The surface we are looking at is a stretch of helix, hydrophobic in the middle and edged with glutamates, together with neighbouring loops that present a tyrosine and more charged side chains. It belongs to a bacterial methylated-DNA-[protein]-cysteine S-methyltransferase DNA binding domain-containing protein, and the binder covering it is an antibody Fv.

Here is the target: MNDFFEQVYAIVGKIPYGKVVSYGEISWMLGRPRSAREVGRAMRFCPEKLPCHRVVRADGSITGDSHAEVRKILLENEGITFLPGGRVDMKTHRWSG

And here is the starting design: VH: EVQLQQSGAELVRPGALVKLSCKASGFSLTSHQIHWVKQRPEQGLELIGWISLGIGNTIYDPKFQDKASITADTSSNTAYLQLSSLTSEDTAVYYCARENQAVLGYWGQGTTLTVSS VL: DIKMTQSPSSMSASLGESVTITCKASRDIYNLISWYQQKPWKSPKTLIYYTKKLEDGVPSRFSGSGSGQDYSLTISSLESDDTATYYCLQINYKDSTFGSGTKLELK

Co-folded model of the target and the binder:
């Protein structure tokens, strides 16, 4: 992997079923703790075969309004629960790497 | 490589109980849901239910809640479908399939169950 | 409960023709529909997922389209190998539904 996007996608491919991770946590895993925005840019082009839906904001909110319902459905299909107000229950479902 | 290997054909009497198996290779059952699907002769596909070991949950179609029991064993990486109180209506091919992101991308070869008096 | 109404139930067509099979969902399924081909005595095979994405190894004469509640599978330039039954499927946590199937025969 010779480029940042491919490094992001390598991490995304490792996110376990029923777990989520934040953009900021991915940037930390890559040794780039201030690159959460660039992780977000990479995720806009995330290959569809990867579990891209498992990447959420640190507060459990789901970004990308045009496909938010699809991502919610995919997460619910994995047993991920949502708090009142529509945020992922990060305490229960966070992946620690 | 992802594969689902199902147990062999079964011939059983009415009222009996049978347990069908679906052994996964190339992935862990804790990472995906396994769906069970019934197909009677000359009929369409019917969902029986599915199991998710990652969250410890099993969901059944209401038609099958008192007929089917879906379990799995992580140490053997094998899912099971148990059918009870068998009747001629249970004569069918039974498939297991791996769900990923709302797609049944990998299917077992099917197990033929014949319930005959 | 999401119902999937698939039509037609059966059809005959000639080599080289194009055919279209439809599935109508009872509510919006957000393009989360997949299409399967099943030949006699064989397991179903994935053709198309997410409305229009071709599974690896599937010929490009298979295509999918639709949105909202209305989806279709089109097979162009029919070949003898296309004789099979076709199913649509949507999966939603507690409410996964197959279409009833379309049996395609070549004349």
């Amino acid at each position: 992997m010779n480029d940042f996007f491919e490094q992001v996608y390598a991490i995304v491919g490792k996110i376990p079923y029923g777990k989520v991770v934040s953009y900021g946590e991915i940037s930390w895993m890559l040794g780039r703790p201030r690159s959460a925005r660039e992780v977000g840019r990479a995720m806009r082009f995330c290959p569809e075969k990867l579990p891209c839906h498992r990447v959420v904001r640190a507060d459990g909110s789901i970004t990308g309004d045009s496909h938010a319902e699809v991502r919610k459905i995919l997460l619910e299909n994995e047993g991920i629960t949502f708090l009142p107000g529509g945020r992922v229950d990060m305490k229960t479902h966070r992946w620690s790497g | 490589e992802v594969q689902l290997q199902q147990s062999g054909a079964e011939l059983v009497r009415p009222g009996a109980l049978v347990k069908l198996s679906c052994k996964a290779s190339g992935f862990s059952l804790t990472s995906h849901q396994i769906h069970w699907v019934k197909q009677r002769p000359e009929q369409g596909l019917e969902l029986i239910g599915w199991i998710s070991l990652g969250i410890g949950n099993t969901i059944y179609d209401p038609k099958f809640q008192d007929k089917a029991s879906i379990t799995a064993d992580t140490s053997s990486n094998t899912a099971y479908l148990q059918l009870s109180s068998l009747t001629s209506e249970d004569t069918a091919v039974y498939y297991c399939a791996r769900e990923n992101q709302a797609v049944l991308g990998y299917w077992g070869q099917g197990t033929t169950l014949t319930v005959s008096s | 409960d999401i119902k999937m109404t698939q039509s037609p139930s059966s059809m005959s067509a000639s080599l080289g023709e194009s055919v279209t099979i439809t599935c109508k969902a009872s509510r919006d399924i957000y393009n989360l529909i997949s299409w399967y081909q099943q030949k006699p005595w064989k397991s179903p095979k994935t053709l198309i997922y997410y409305t229009k994405k071709l599974e690896d190894g599937v010929p490009s004469r298979f295509s999918g389209s639709g949105s909202g509640q209305d989806y279709s599978l089109t097979i162009s330039s029919l070949e003898s190998d296309d004789t099979a039954t076709y199913y649509c499927l949507q999966i939603n946590y507690k409410d996964s539904t197959f279409g009833s199937g379309t049996k395609l025969e070549l004349k």

Residues are numbered sequentially along each chain, not by an antibody scheme. Every structure and every change in binding here comes from computer prediction, with nothing measured at the bench.

At the outset, light Y30, L32 and Y93 line up along the target helix from E69 to N77, while light K53 pairs with target E48. Heavy Q33 and S52 hydrogen bond to target Y17, and heavy Q101 leans on target H53.

We begin with heavy I55N, in CDR-H2, where the isoleucine rests against target E78 and G79. Predicted binding is essentially unchanged. The asparagine keeps the G79 contact and hydrogen bonds to the backbone of E78, so a polar contact may simply be standing in for a greasy one. The starting sequence remains our working design.

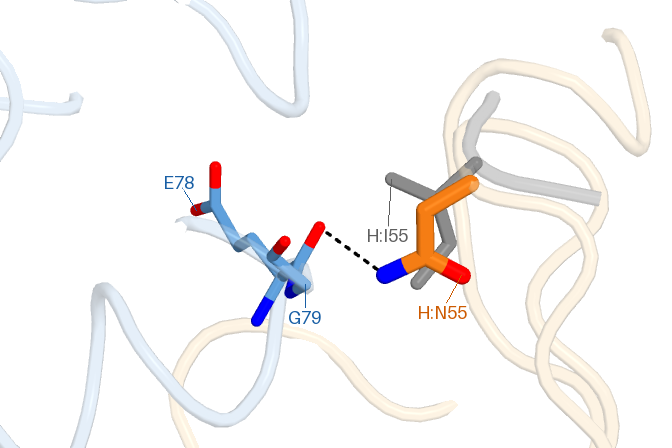
Heavy I55N beside target E78 and G79, with the old side chain in gray, the new one in orange and target residues in blue. Each close-up shows one of several predicted models, with close polar atoms joined by dashes; a bond that most other predictions lack is treated as absent in the text.

Next comes light Y49N, at a framework tyrosine that only grazes target K49. The variant is a far poorer predicted binder. It cannot be placed reliably on the target, and so faint a contact hardly explains that. Perhaps the ring supports the neighbouring binding loops.

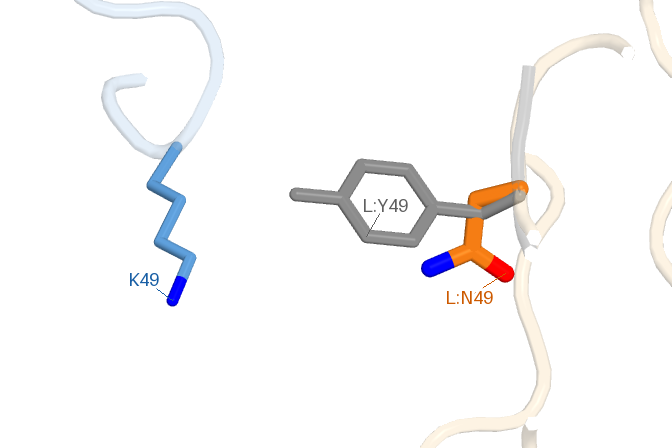
Light Y49N, overlaid on the working design's pose, near target K49.

Light L32W changes a CDR-L1 leucine that sits on target V70, I73 and L74. This is predicted to destabilize the complex severely. No trustworthy arrangement emerges, and the likely reason is that tryptophan is too bulky for the space over this hydrophobic patch.

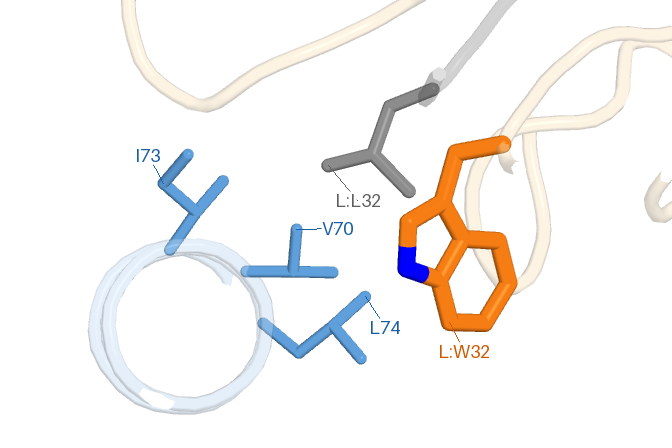
Light L32W with target V70, I73 and L74.

In CDR-H3, heavy Q101H replaces the glutamine lying against target H53. The mutant is predicted to bind much more weakly. Its position on the target becomes uncertain, possibly because a rigid ring cannot reproduce the reach and hydrogen bonding of a flexible amide.

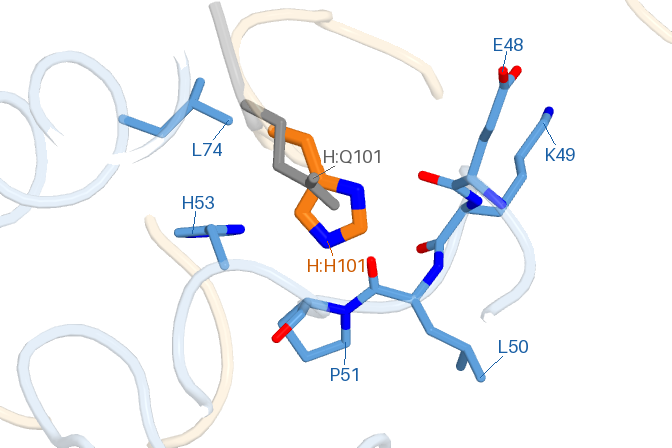
Heavy Q101H among target residues including L50, H53 and L74.

Now take light Y93K, in CDR-L3. The tyrosine contacts target E76 and N77, and its backbone hydrogen bonds to N77. The result is a better predicted binder, which becomes the working design. Lysine keeps the backbone bond, lies along E76 and forms a salt bridge with it, while light Y49 gains a hydrogen bond to target E48. A positive charge plausibly suits this acidic edge of the helix.

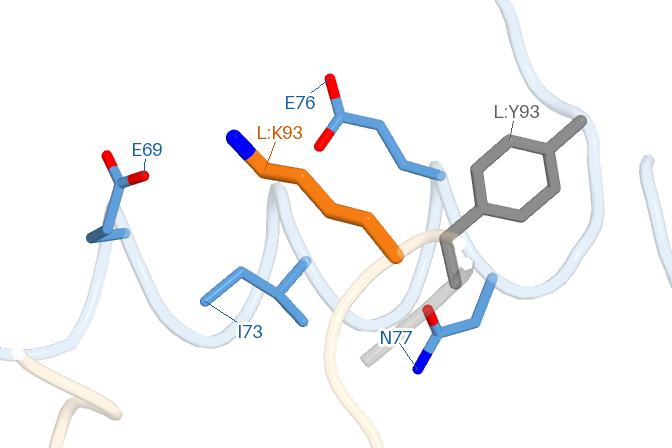
Light Y93K with target E69, I73, E76 and N77.

The following step is light L32Y, with the leucine now touching target V70 and I73. Predicted binding is far weaker, and there is no dependable picture of the complex. With both tyrosine and tryptophan behaving this way, the site appears to need a compact aliphatic side chain.

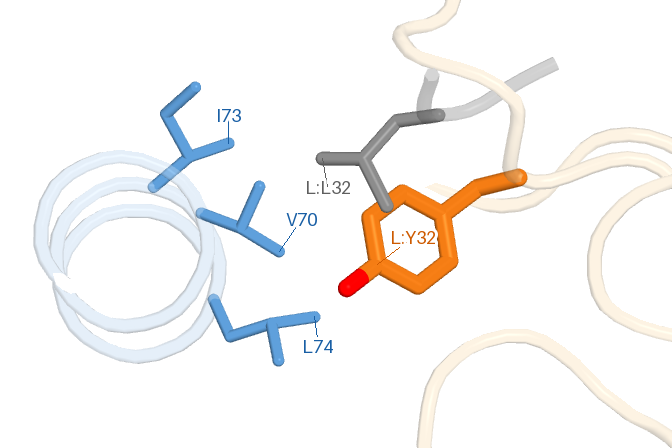
Light L32Y beside target V70, I73 and L74.

Light I91Y alters a CDR-L3 isoleucine that just brushes target I73 and N77. It makes a much poorer predicted binder. The tyrosine settles against N77, heavy Q101 gains hydrogen bonds to target H53 and the backbone of target K49, and light E55 pairs with that lysine. But light K93 no longer lies against target E76. The ring may shift the whole interface, so added contacts need not mean a better fit.

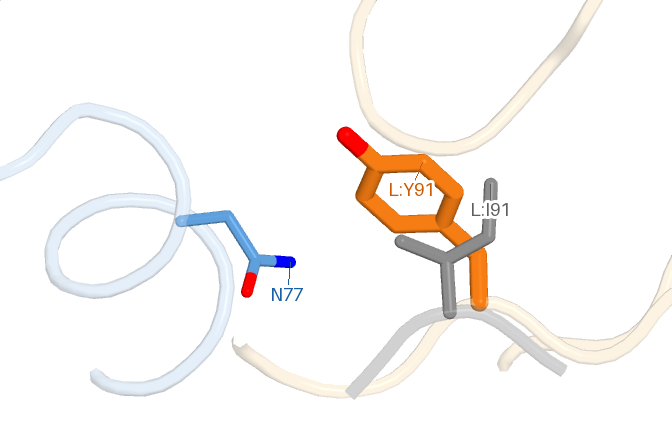
Light I91Y next to target N77.

Heavy I55V shortens an isoleucine that, in the working design, touches target Y17 and E78. The complex is predicted to be about as stable as before, and we keep isoleucine. Valine holds on to Y17 alone, which suggests that the E78 contact contributes little.

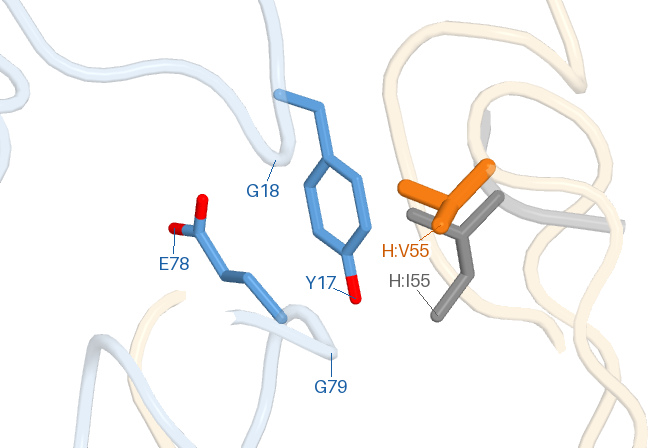
Heavy I55V with target Y17, G18, E78 and G79.

Over in CDR-H1, heavy S31G removes a side chain that skims target Y17. This mutation is predicted to destabilize the complex. Glycine makes the same marginal contact, so the cause may lie in a floppier loop.

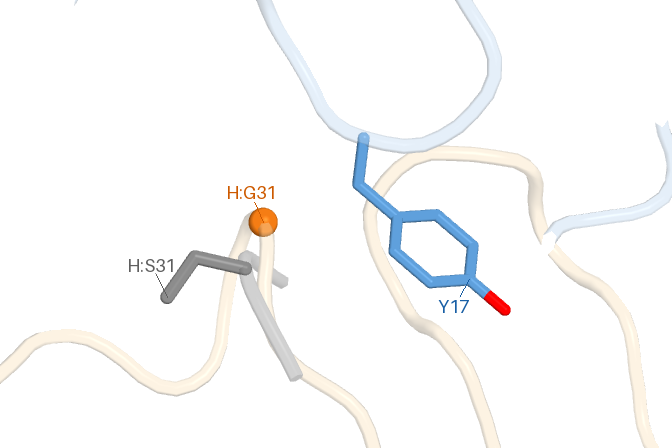
Heavy S31G near target Y17.

Heavy S52N changes a CDR-H2 serine that now rests against target Y17. The variant is predicted to bind more tightly, and we carry it forward alongside light K93. Asparagine rests on the same tyrosine, so the contacts offer no clear explanation, though the larger amide might fit the ring more snugly.

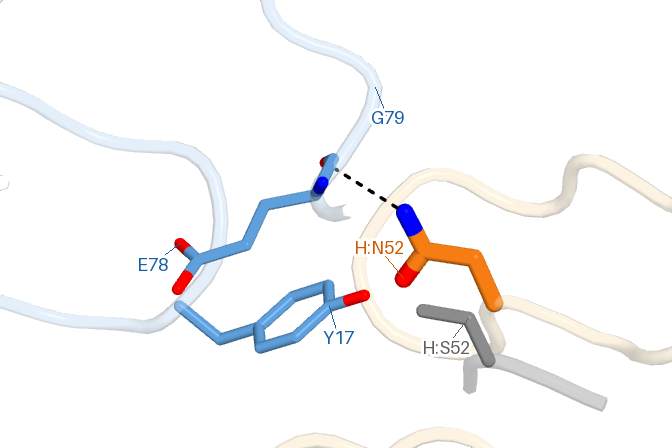
Heavy S52N with target Y17, E78 and G79.

On this background, light I91Y comes up again, the isoleucine still at the fringe of target I73 and N77. Once more it is predicted to bind far more weakly. The tyrosine again meets N77, and the repeat supports the idea that there is too little room here for a ring.

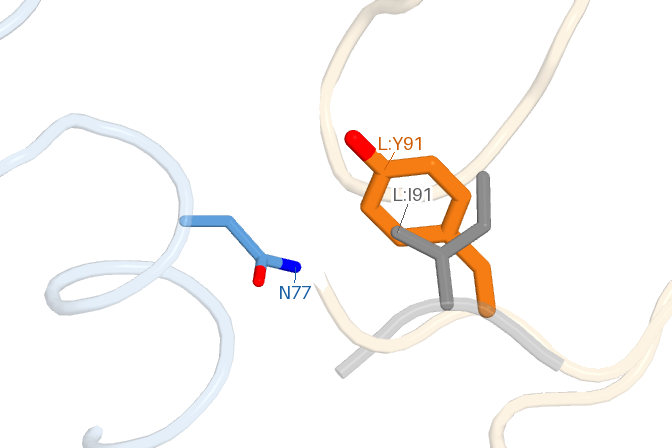
Light I91Y and target N77.

Then we have heavy I55P, at a point where the isoleucine makes only glancing contact with target E78 and G79. It gives a poorer predicted binder. Proline touches target G18, and the backbone of light I91 gains a hydrogen bond to target N77, but constraining the CDR-H2 backbone probably costs more than these return.

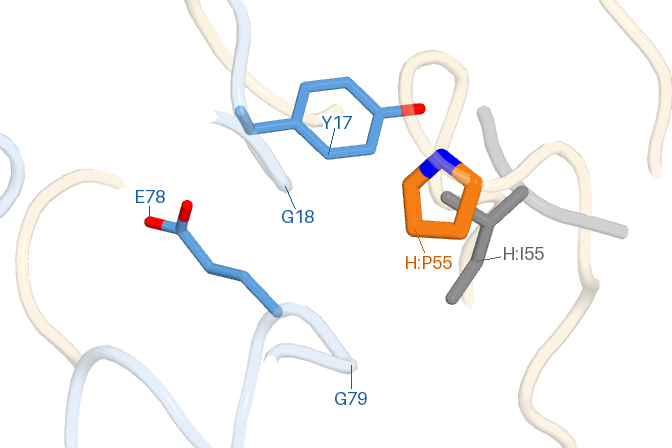
Heavy I55P among target Y17, G18, E78 and G79.

Heavy S31R puts a long, charged side chain in place of the serine at the edge of target Y17. Predicted binding weakens. Arginine engages the tyrosine no more than serine does. Taken with the glycine result, this hints that a small polar residue suits the loop itself.

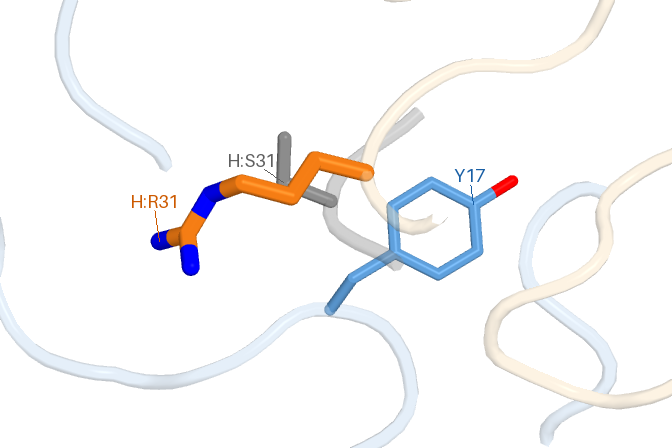
Heavy S31R beside target Y17.

With heavy Q101D we return to the glutamine on target H53. The mutation is predicted to destabilize the complex greatly, leaving no credible placement. Aspartate is shorter and brings negative charge toward a glutamate-rich surface. Since histidine also fares badly, glutamine's particular length and neutral amide may be what matters.

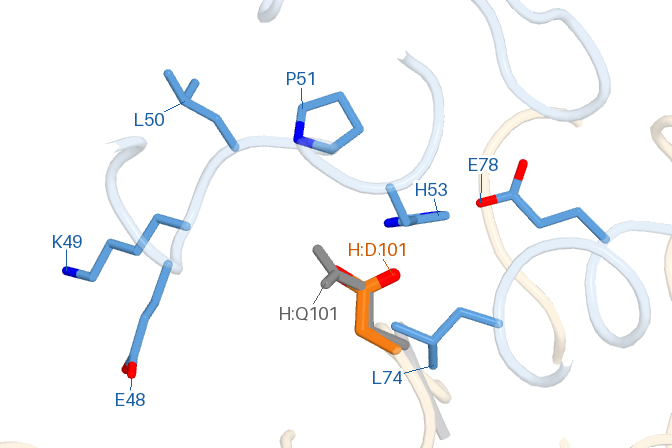
Heavy Q101D with target residues including E48, H53, L74 and E78.

Next door, heavy A102P replaces an alanine in slight contact with target L74 and N77. This is a far poorer predicted binder. Proline finds no consistent partner, and heavy Q101 leaves target H53 to hydrogen bond with target N77, E78 and the backbone of L74. Proline seems to reshape CDR-H3 and pull the glutamine out of position.

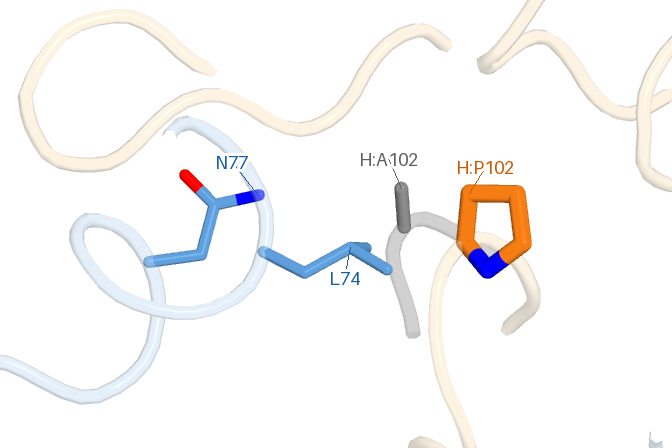
Heavy A102P near target L74 and N77.

Back in CDR-L3, light N92R changes an asparagine that scarcely reaches target I73 and N77. The mutation is predicted to stabilize the complex, and it joins the working design. Arginine lies against I73, and the backbone of light I91 gains a hydrogen bond to N77. The long side chain probably covers more of the helix, and its charge may suit the acidic surroundings, although no salt bridge appears.

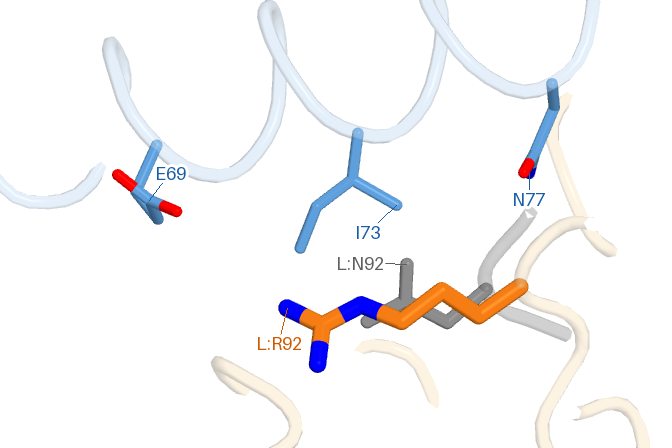
Light N92R with target E69, I73 and N77.

Heavy I55T swaps out an isoleucine that now leans on target Y17. The variant is predicted to bind much more weakly. Threonine has no lasting contact with the target, and heavy Q33 loses its hydrogen bond to the backbone of target N77. Meanwhile heavy T30 and W50 pick up target Y17, and the backbone of heavy S31 bonds to target R54, suggesting that the heavy chain has slid. Neither size nor polarity alone explains this, since valine and asparagine are tolerated, albeit in earlier backgrounds.

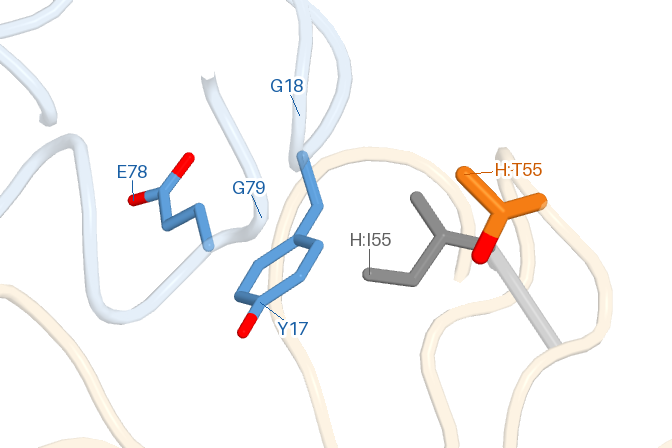
Heavy I55T beside target Y17, G18, E78 and G79.

The best design overall therefore carries light Y93K, heavy S52N and light N92R. It is a far better predicted binder than the start, and its interface is modelled with confidence.

Its sequence is: VH: EVQLQQSGAELVRPGALVKLSCKASGFSLTSHQIHWVKQRPEQGLELIGWINLGIGNTIYDPKFQDKASITADTSSNTAYLQLSSLTSEDTAVYYCARENQAVLGYWGQGTTLTVSS VL: DIKMTQSPSSMSASLGESVTITCKASRDIYNLISWYQQKPWKSPKTLIYYTKKLEDGVPSRFSGSGSGQDYSLTISSLESDDTATYYCLQIRKKDSTFGSGTKLELK

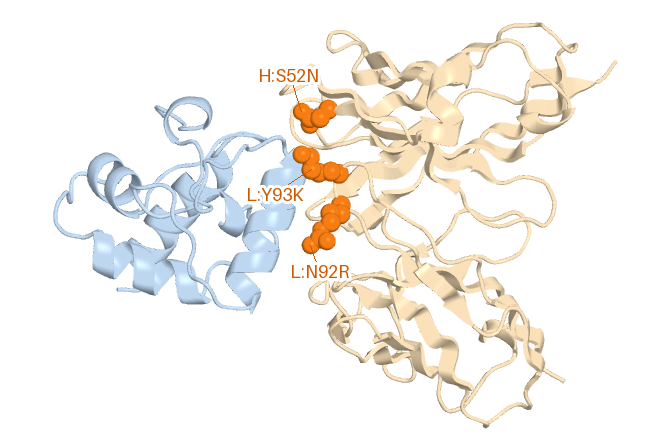
The whole final complex, with the target in pale blue, the binder in pale orange and the side chains that differ from the start as orange spheres.

So what does this target want? Along its helix, the predictions favor a compact hydrophobic residue, light L32, on target V70, I73 and L74, with light Y30 alongside. They favor long, positive side chains at light 92 and 93, against target I73 and E76, although the lysine's salt bridge is absent from the final model. Target N77 is held by the CDR-L3 backbone and by heavy Q33.

Around target Y17, the favored set is the amides of heavy Q33 and N52 with heavy I55, and serine kept at heavy 31. Heavy 101 does best as glutamine, reaching target H53, L74 and the backbone of L50, while light Y49 and K53 supply a hydrogen bond and a positive charge for target E48.

The predictions argue against aromatic bulk at light 32 or 91, trading the light Y49 ring for asparagine, histidine or aspartate at heavy 101, proline at heavy 55 or 102, and threonine at heavy 55. They favor keeping the core fit intact and refining the side chains around it.